User: The target is S-adenosylmethionine decarboxylase, an enzyme of polyamine synthesis, from the DPANN group of archaea.

Target sequence: MKNSWKFGQSCSIDLHGCDHELMKDPAAMKAYVRGLCSEIRMKRYGPTIVERLGKGKYRGYSLMQLIHTSTIIAHFDEKVDRAFIDLISVKEYSPRHVAEFSRKFFRARKARIKSFDRI

Starting minibinder, 86 residues: MPTVEELASRLEKAAAEFRAVFEAAKSILSPKLLGKIQKQFDDLMSIYASLDPEEAPEEVVNLQNKVDALIKFIRHNVKVNEEDNN

Predicted starting complex, target first:
Amino acid sequence: MKNSWKFGQSCSIDLHGCDHELMKDPAAMKAYVRGLCSEIRMKRYGPTIVERLGKGKYRGYSLMQLIHTSTIIAHFDEKVDRAFIDLISVKEYSPRHVAEFSRKFFRARKARIKSFDRI
Amino acid sequence: MPTVEELASRLEKAAAEFRAVFEAAKSILSPKLLGKIQKQFDDLMSIYASLDPEEAPEEVVNLQNKVDALIKFIRHNVKVNEEDNN
């Protein structure tokens, strides 16, 4: 079968033990997007949307960034210092590179990665 | 490889799903956030309207991925607001 063509690659990153102050810092979240895009040589398309949502124990931030070749969605749980980052791109990138950059940026103790080709 | 017609159909179905999800979110999400999301969707549809899918089939896929991301973003934000209100 010659239909090995794919719609890009998805990468999900689950960060544990993130720096508590960074989980409450929307300016840092915007800086993260700028830094990641620079690291993987991708150009943002439009503004970075960061919105604080929820009340009580579910309080956190949601982030959306469109990129010329890609999308980033992220959620930051300020109560338990976890971050969930999804990157979908038609352009090649290294999930391990993205995960390590993300872990370092948020000073997380641990990063878990899942990735797959979109078909 | 999907045909150009199949790629266009997938994007148009994603756009229809976006519109349904966006409409349902109007009573839950703030007008300011909805406005930001609507503008991004409108920009994507404007790109599609000026695009020749036969010349750039990978761009149709790229657009669909972006529409899917907007849908996912709305659904997550709705879910968080609903869990807090219950």
């Amino acid at each position: 079968m010659k239909n090995s063509w794919k719609f890009g690659q998805s990468c999900s990153i689950d960060l544990h033990g993130c720096d508590h102050e960074l989980m409450k810092d929307p300016a840092a979240m915007k800086a993260y997007v700028r830094g990641l895009c620079s690291e993987i040589r991708m150009k943002r398309y439009g503004p970075t949307i960061v919105e604080r949502l929820g009340k009580g124990k579910y309080r956190g931030y949601s982030l959306m960034q469109l990129i010329h070749t890609s999308t980033i969605i992220a959620h930051f749980d300020e109560k338990v210092d976890r971050a969930f980052i999804d990157l979908i791109s038609v352009k090649e990138y290294s999930p391990r590179h993205v995960a390590e950059f993300s872990r370092k940026f948020f000073r997380a103790r641990k990063a878990r990665i899942k990735s797959f080709d979109r078909i | 490889m999907p045909t150009v017609e199949e790629l266009a159909s997938r994007l148009e179905k994603a756009a229809a799903e976006f519109r349904a999800v966006f409409e349902a979110a109007k009573s839950i999400l703030s007008p300011k956030l909805l406005g930001k999301i609507q503008k991004q969707f409108d920009d994507l549809m404007s790109i599609y309207a000026s695009l020749d899918p036969e010349e750039a089939p990978e761009e149709v896929v790229n657009l669909q991925n972006k529409v899917d991301a907007l849908i996912k973003f709305i659904r997550h934000n709705v879910k968080v607001n609903e869990e807090d209100n219950n």

What is the site like?

Advisor: It is mostly a face of beta strands, with hydrophobic target residues such as Met64, Ile73 and Ile88, the aromatic pair Trp5 and Phe7, and charges at Glu51, Asp86 and Arg118. The binder lays helix 3 across it, supported by helix 2. Every structure and binding effect described here is predicted by computation, not measured.

User: In binder helix 2, Lys36 rests against target Ile49. What does K36Y do?

Advisor: The mutant ranks lower and is dropped. Tyrosine still meets Ile49, but farther along the helix, contacts with target Leu66 and Tyr45 disappear. The stiff ring may shift how helix 2 sits.

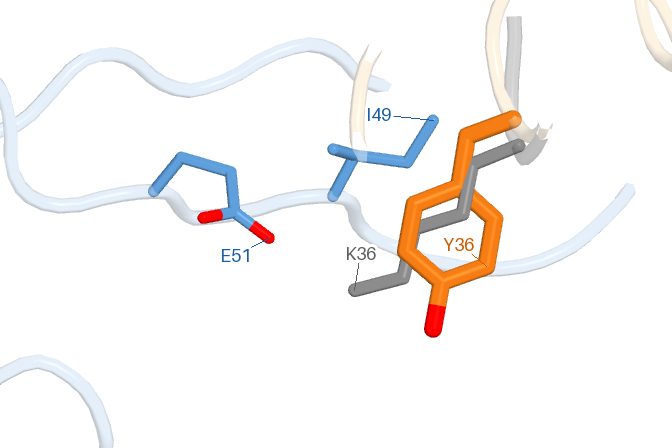
K36Y beside target Ile49 and Glu51, with the old side chain gray, the new one orange and target residues blue. Here and below, any dashes link polar atoms that lie close in one sampled model; the text goes by what most predictions agree on, which may be fewer bonds.

User: Val61, in binder helix 3, touches target Trp5 and Phe7. What about V61E?

Advisor: Predicted binding is weaker, so valine stays. Glutamate keeps only Phe7, and its charge is probably costly to shield from water against an aromatic patch.

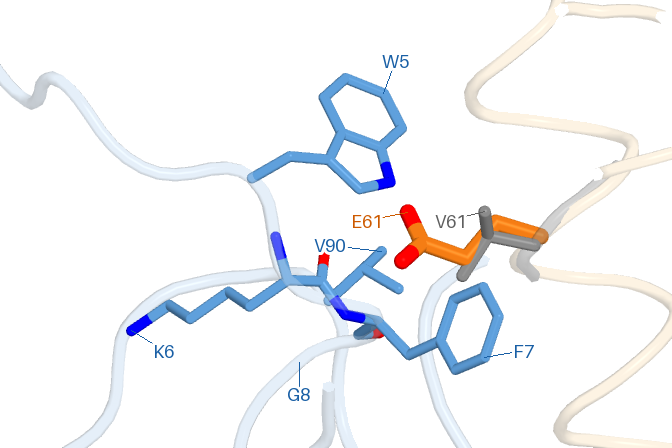
V61E with target Trp5, Phe7 and Val90.

User: And K66L+N77E, on the same helix? Lys66 touches target Leu66 and Thr71 and hydrogen-bonds to the backbone of Ile67 and His68, while Asn77 meets target Leu53.

Advisor: This pair is predicted to diminish binding sharply and is discarded. The new leucine touches target Ser70 and Thr71 without those backbone bonds; glutamate keeps Leu53 and bonds to target Ser62. Losing lysine's anchoring is a plausible cause, though neither mutation is tested alone.

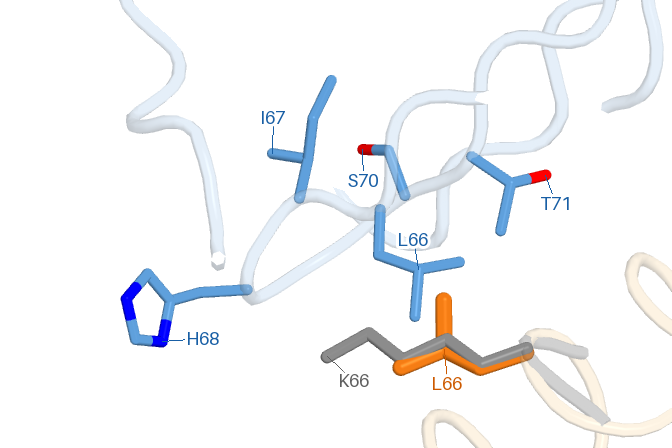
K66L among target Leu66, Ile67, His68, Ser70 and Thr71.

User: How does N62T+D84N fare? In helix 3, Asn62 bonds to the target's His68 backbone and touches Thr69 and Val90. Asp84 lies against target Gly54 and Lys55, bonding to the latter's backbone.

Advisor: It ranks about the same, and the parent sequence stays. Threonine retains only Val90 and Asn84 has no stable partner, while binder Asn81 gains a bond to the Gly54 backbone. The lost contacts may be minor or partly offset.

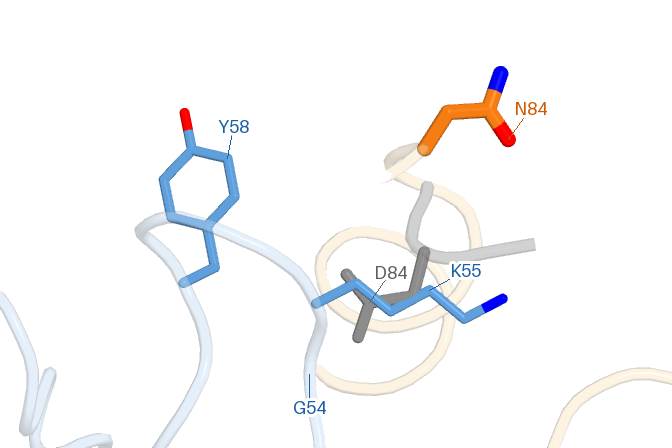
D84N near target Gly54, Lys55 and Tyr58.

User: Lys72 of helix 3 touches target Ile73 and forms a salt bridge with Asp86. What happens with K72Q?

Advisor: Predicted binding hardly changes, and lysine remains. Glutamine keeps Ile73 and hydrogen-bonds to Asp86, suggesting that a neutral polar partner suffices.

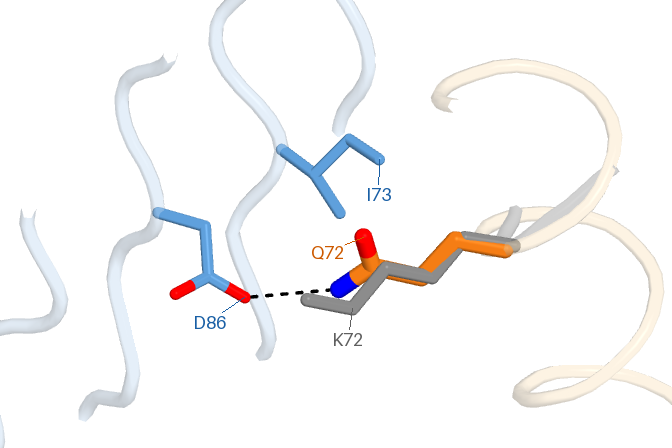
K72Q with target Ile73 and Asp86.

User: Glu58, early in helix 3, only grazes target Trp5. What about E58K?

Advisor: This mutant outperforms the start in silico and becomes the parent sequence. Lysine lies against target Phe7 and Val90. Its long hydrocarbon stem probably suits those nonpolar surfaces better than glutamate's shorter one.

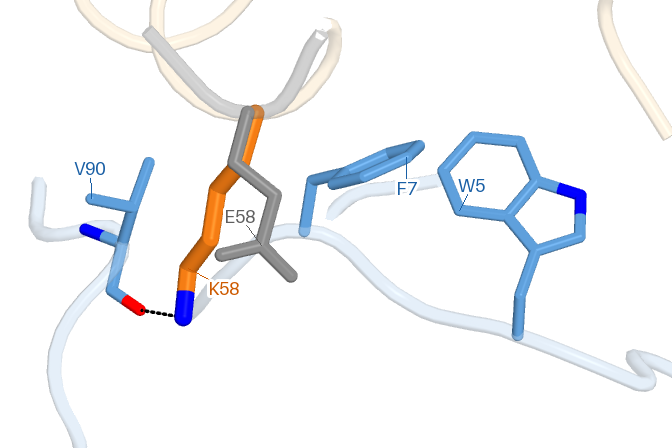
E58K near target Trp5, Phe7 and Val90.

User: Midway along helix 3, Ala69 touches target Thr71 and Ile73. What does A69M do?

Advisor: It is predicted to boost binding and joins E58K in the parent sequence. Methionine keeps those neighbors and reaches target Ile72, Asp86, Leu87 and Ile88. Its flexible hydrophobic chain likely fills space over the strands that alanine leaves empty.

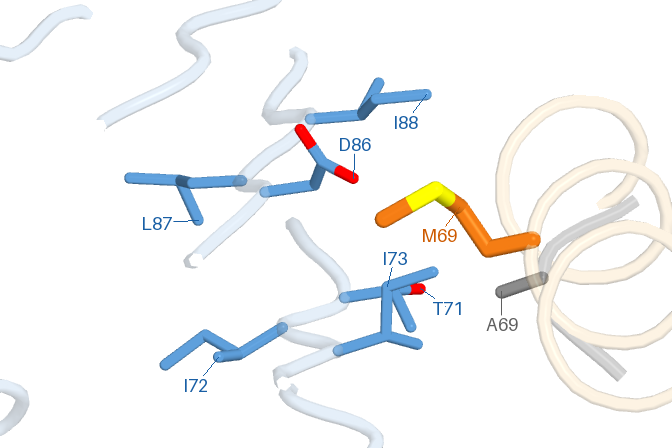
A69M with target Thr71 to Ile73 and Asp86 to Ile88.

User: Pro57, near the start of helix 3, leans on target Trp5. And P57V?

Advisor: The ranking is essentially unchanged, so proline stays. Valine merely brushes target Phe7, which suggests proline's contact contributes little.

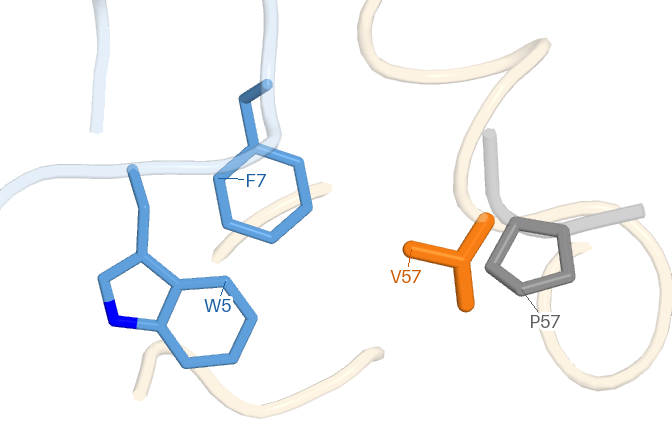
P57V beside target Trp5 and Phe7.

User: What about V61F+N62H? Binder Val61 sits against target Trp5 and Phe7, and Asn62 against target Thr69 and Val90, with its bond to the His68 backbone.

Advisor: The mutant ranks far lower and is set aside. Phenylalanine meets target Phe7, Val90 and Arg118 but not Trp5, and histidine keeps only Val90. Adjacent rings may crowd this stretch, although their effects cannot be separated.

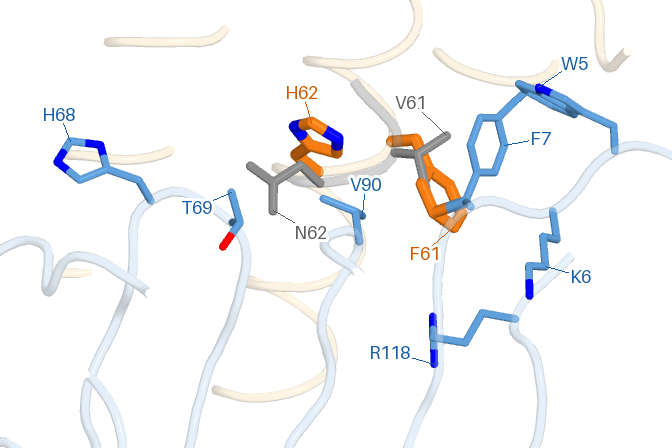
V61F+N62H among target Trp5, Phe7, His68, Val90 and Arg118.

User: Near the end of helix 3, Asn81 skims target Leu53 and Gly54. Asp84 touches target Gly54, Lys55 and Tyr58 and bonds to the Lys55 backbone. How does N81E+D84S do?

Advisor: Predicted binding is stronger, and both mutations enter the parent sequence. Glutamate settles against Leu53, while serine gives up Tyr58 but keeps the rest. Elsewhere, binder Pro2, Arg10 and Phe73 gain target Trp5, Phe7 and His75, respectively. The whole binder may seat better, but neither mutation can be credited alone.

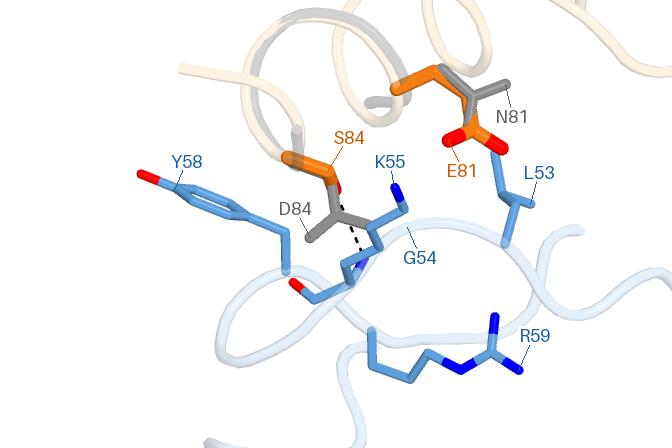
N81E+D84S with target Leu53, Gly54, Lys55 and Tyr58.

User: And K36R+K72R? Binder Lys36 touches target Ile49 and now pairs with Glu51; Lys72 touches target Ile73 and pairs with Asp86.

Advisor: It ranks level with the parent sequence and is not adopted. Arg36 keeps Ile49 but loses its salt bridge. Arg72 keeps its partners but approaches target Arg118, whose like charge may cancel any benefit.

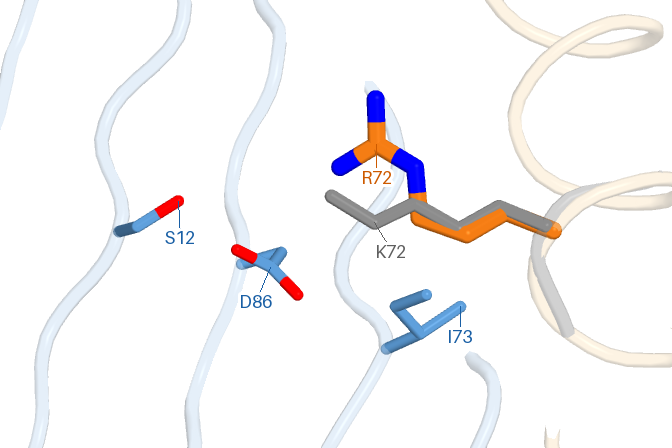
K72R near target Ser12, Ile73 and Asp86.

User: What about N62D+H76F? Binder Asn62 engages target His68, Thr69 and Val90, and His76, also in helix 3, touches and hydrogen-bonds to target His75.

Advisor: It is expected neither to help nor to hurt, so nothing carries forward. Aspartate trades the His68 backbone bond for one to target Ser70, and phenylalanine rests on His75 without bonding. Ring contact may be enough there.

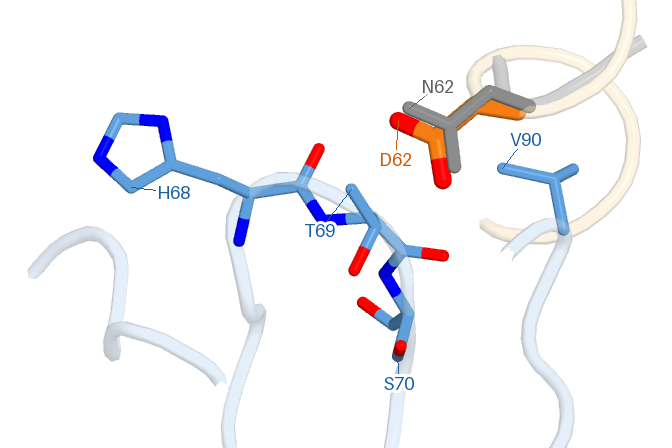
N62D with target His68, Thr69, Ser70 and Val90.

User: N62S+N65Y replaces that same Asn62 along with Asn65, which touches target Ile88 and Arg118 and bonds to Arg118 and the Phe7 backbone. What follows?

Advisor: Predicted binding is similar, and the parent sequence stands. Serine keeps only Val90. Tyrosine spreads over target Phe7, Ile88, Val90 and Arg118, so broader packing may compensate for the lost hydrogen bonds.

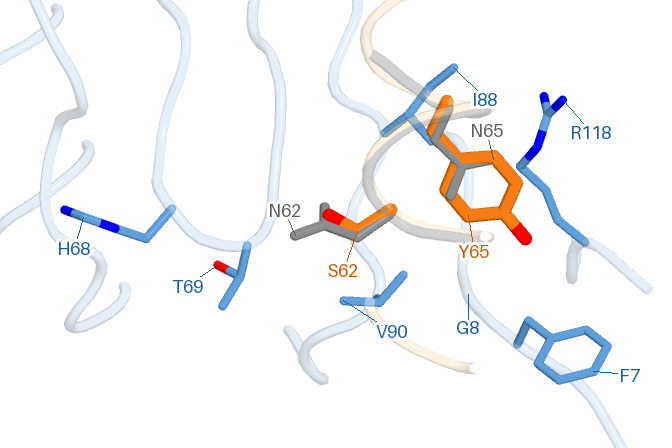
N62S+N65Y among target Phe7, His68, Ile88, Val90 and Arg118.

User: Binder Asn77 touches target Leu53 and now bonds to Ser62. What does N77G do?

Advisor: The ranking barely moves, and asparagine is retained. Glycine scarcely reaches Leu53, while binder Phe73 picks up target Ile49. The asparagine side chain appears dispensable.

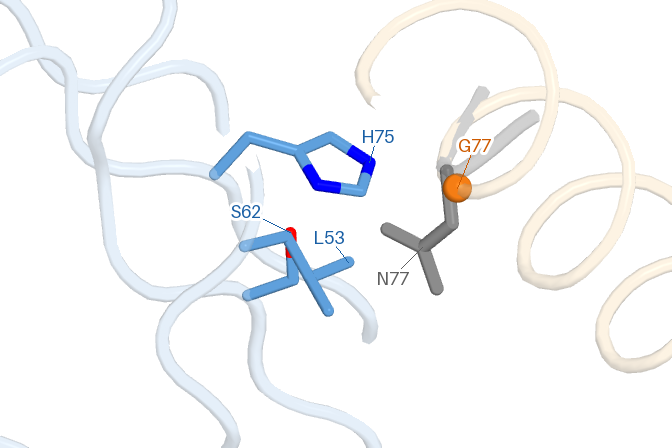
N77G near target Leu53, Ser62 and His75.

User: How about L33H+M69L? Leu33 in helix 2 touches target Glu51, and Met69 spans target Thr71 to Ile73 and Asp86 to Ile88.

Advisor: It performs comparably in silico and is not carried forward. Histidine still meets Glu51, and leucine keeps methionine's partners except Ile72 and Leu87. Another sizable hydrophobic residue can apparently fill that space.

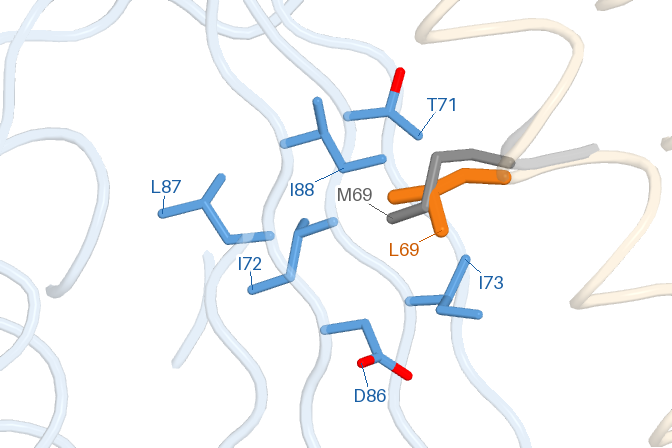
M69L with target Thr71, Ile73, Asp86 and Ile88.

User: Phe73 of helix 3 covers target Ser62, Leu63, Met64, Ile73 and His75. And F73N?

Advisor: Predicted binding stays about the same, so phenylalanine remains. Asparagine holds on to Met64 and Ile73 and hydrogen-bonds to Ser62, which may make up for the missing ring.

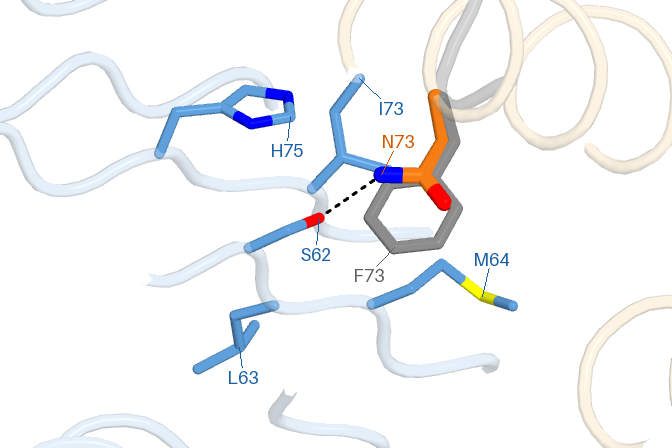
F73N among target Ser62, Met64, Ile73 and His75.

User: Which design is best overall?

Advisor: The one carrying E58K+A69M+N81E+D84S. It ranks far higher than the start, and its interface is predicted with confidence.

Its sequence: MPTVEELASRLEKAAAEFRAVFEAAKSILSPKLLGKIQKQFDDLMSIYASLDPEEAPKEVVNLQNKVDMLIKFIRHNVKVEEESNN

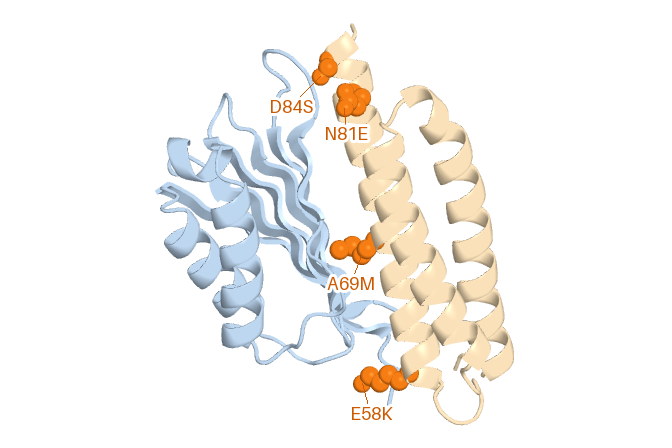
The final complex, with the target pale blue, the binder pale orange and side chains changed from the start as orange spheres.

User: What does this target want from a binder?

Advisor: The predictions favor an interface carried by helix 3. At binder position 69, they prefer a sizable hydrophobic side chain reaching target Ile73 and Ile88. Near target Phe7, they favor lysine at 58 and a compact nonpolar residue at 61. Binder Lys66 seems worth keeping for its backbone hydrogen bonds, and Glu81 with Ser84 is favored as a pair beside target Leu53 to Lys55. In helix 2, position 36 suits lysine or arginine.

Binder positions 57, 72, 73 and 77 each tolerate a substitution, so a modelled contact is not necessarily an essential one. The changes expected to hurt are tyrosine at 36, glutamate at 61 and, most severely, the combinations K66L+N77E and V61F+N62H.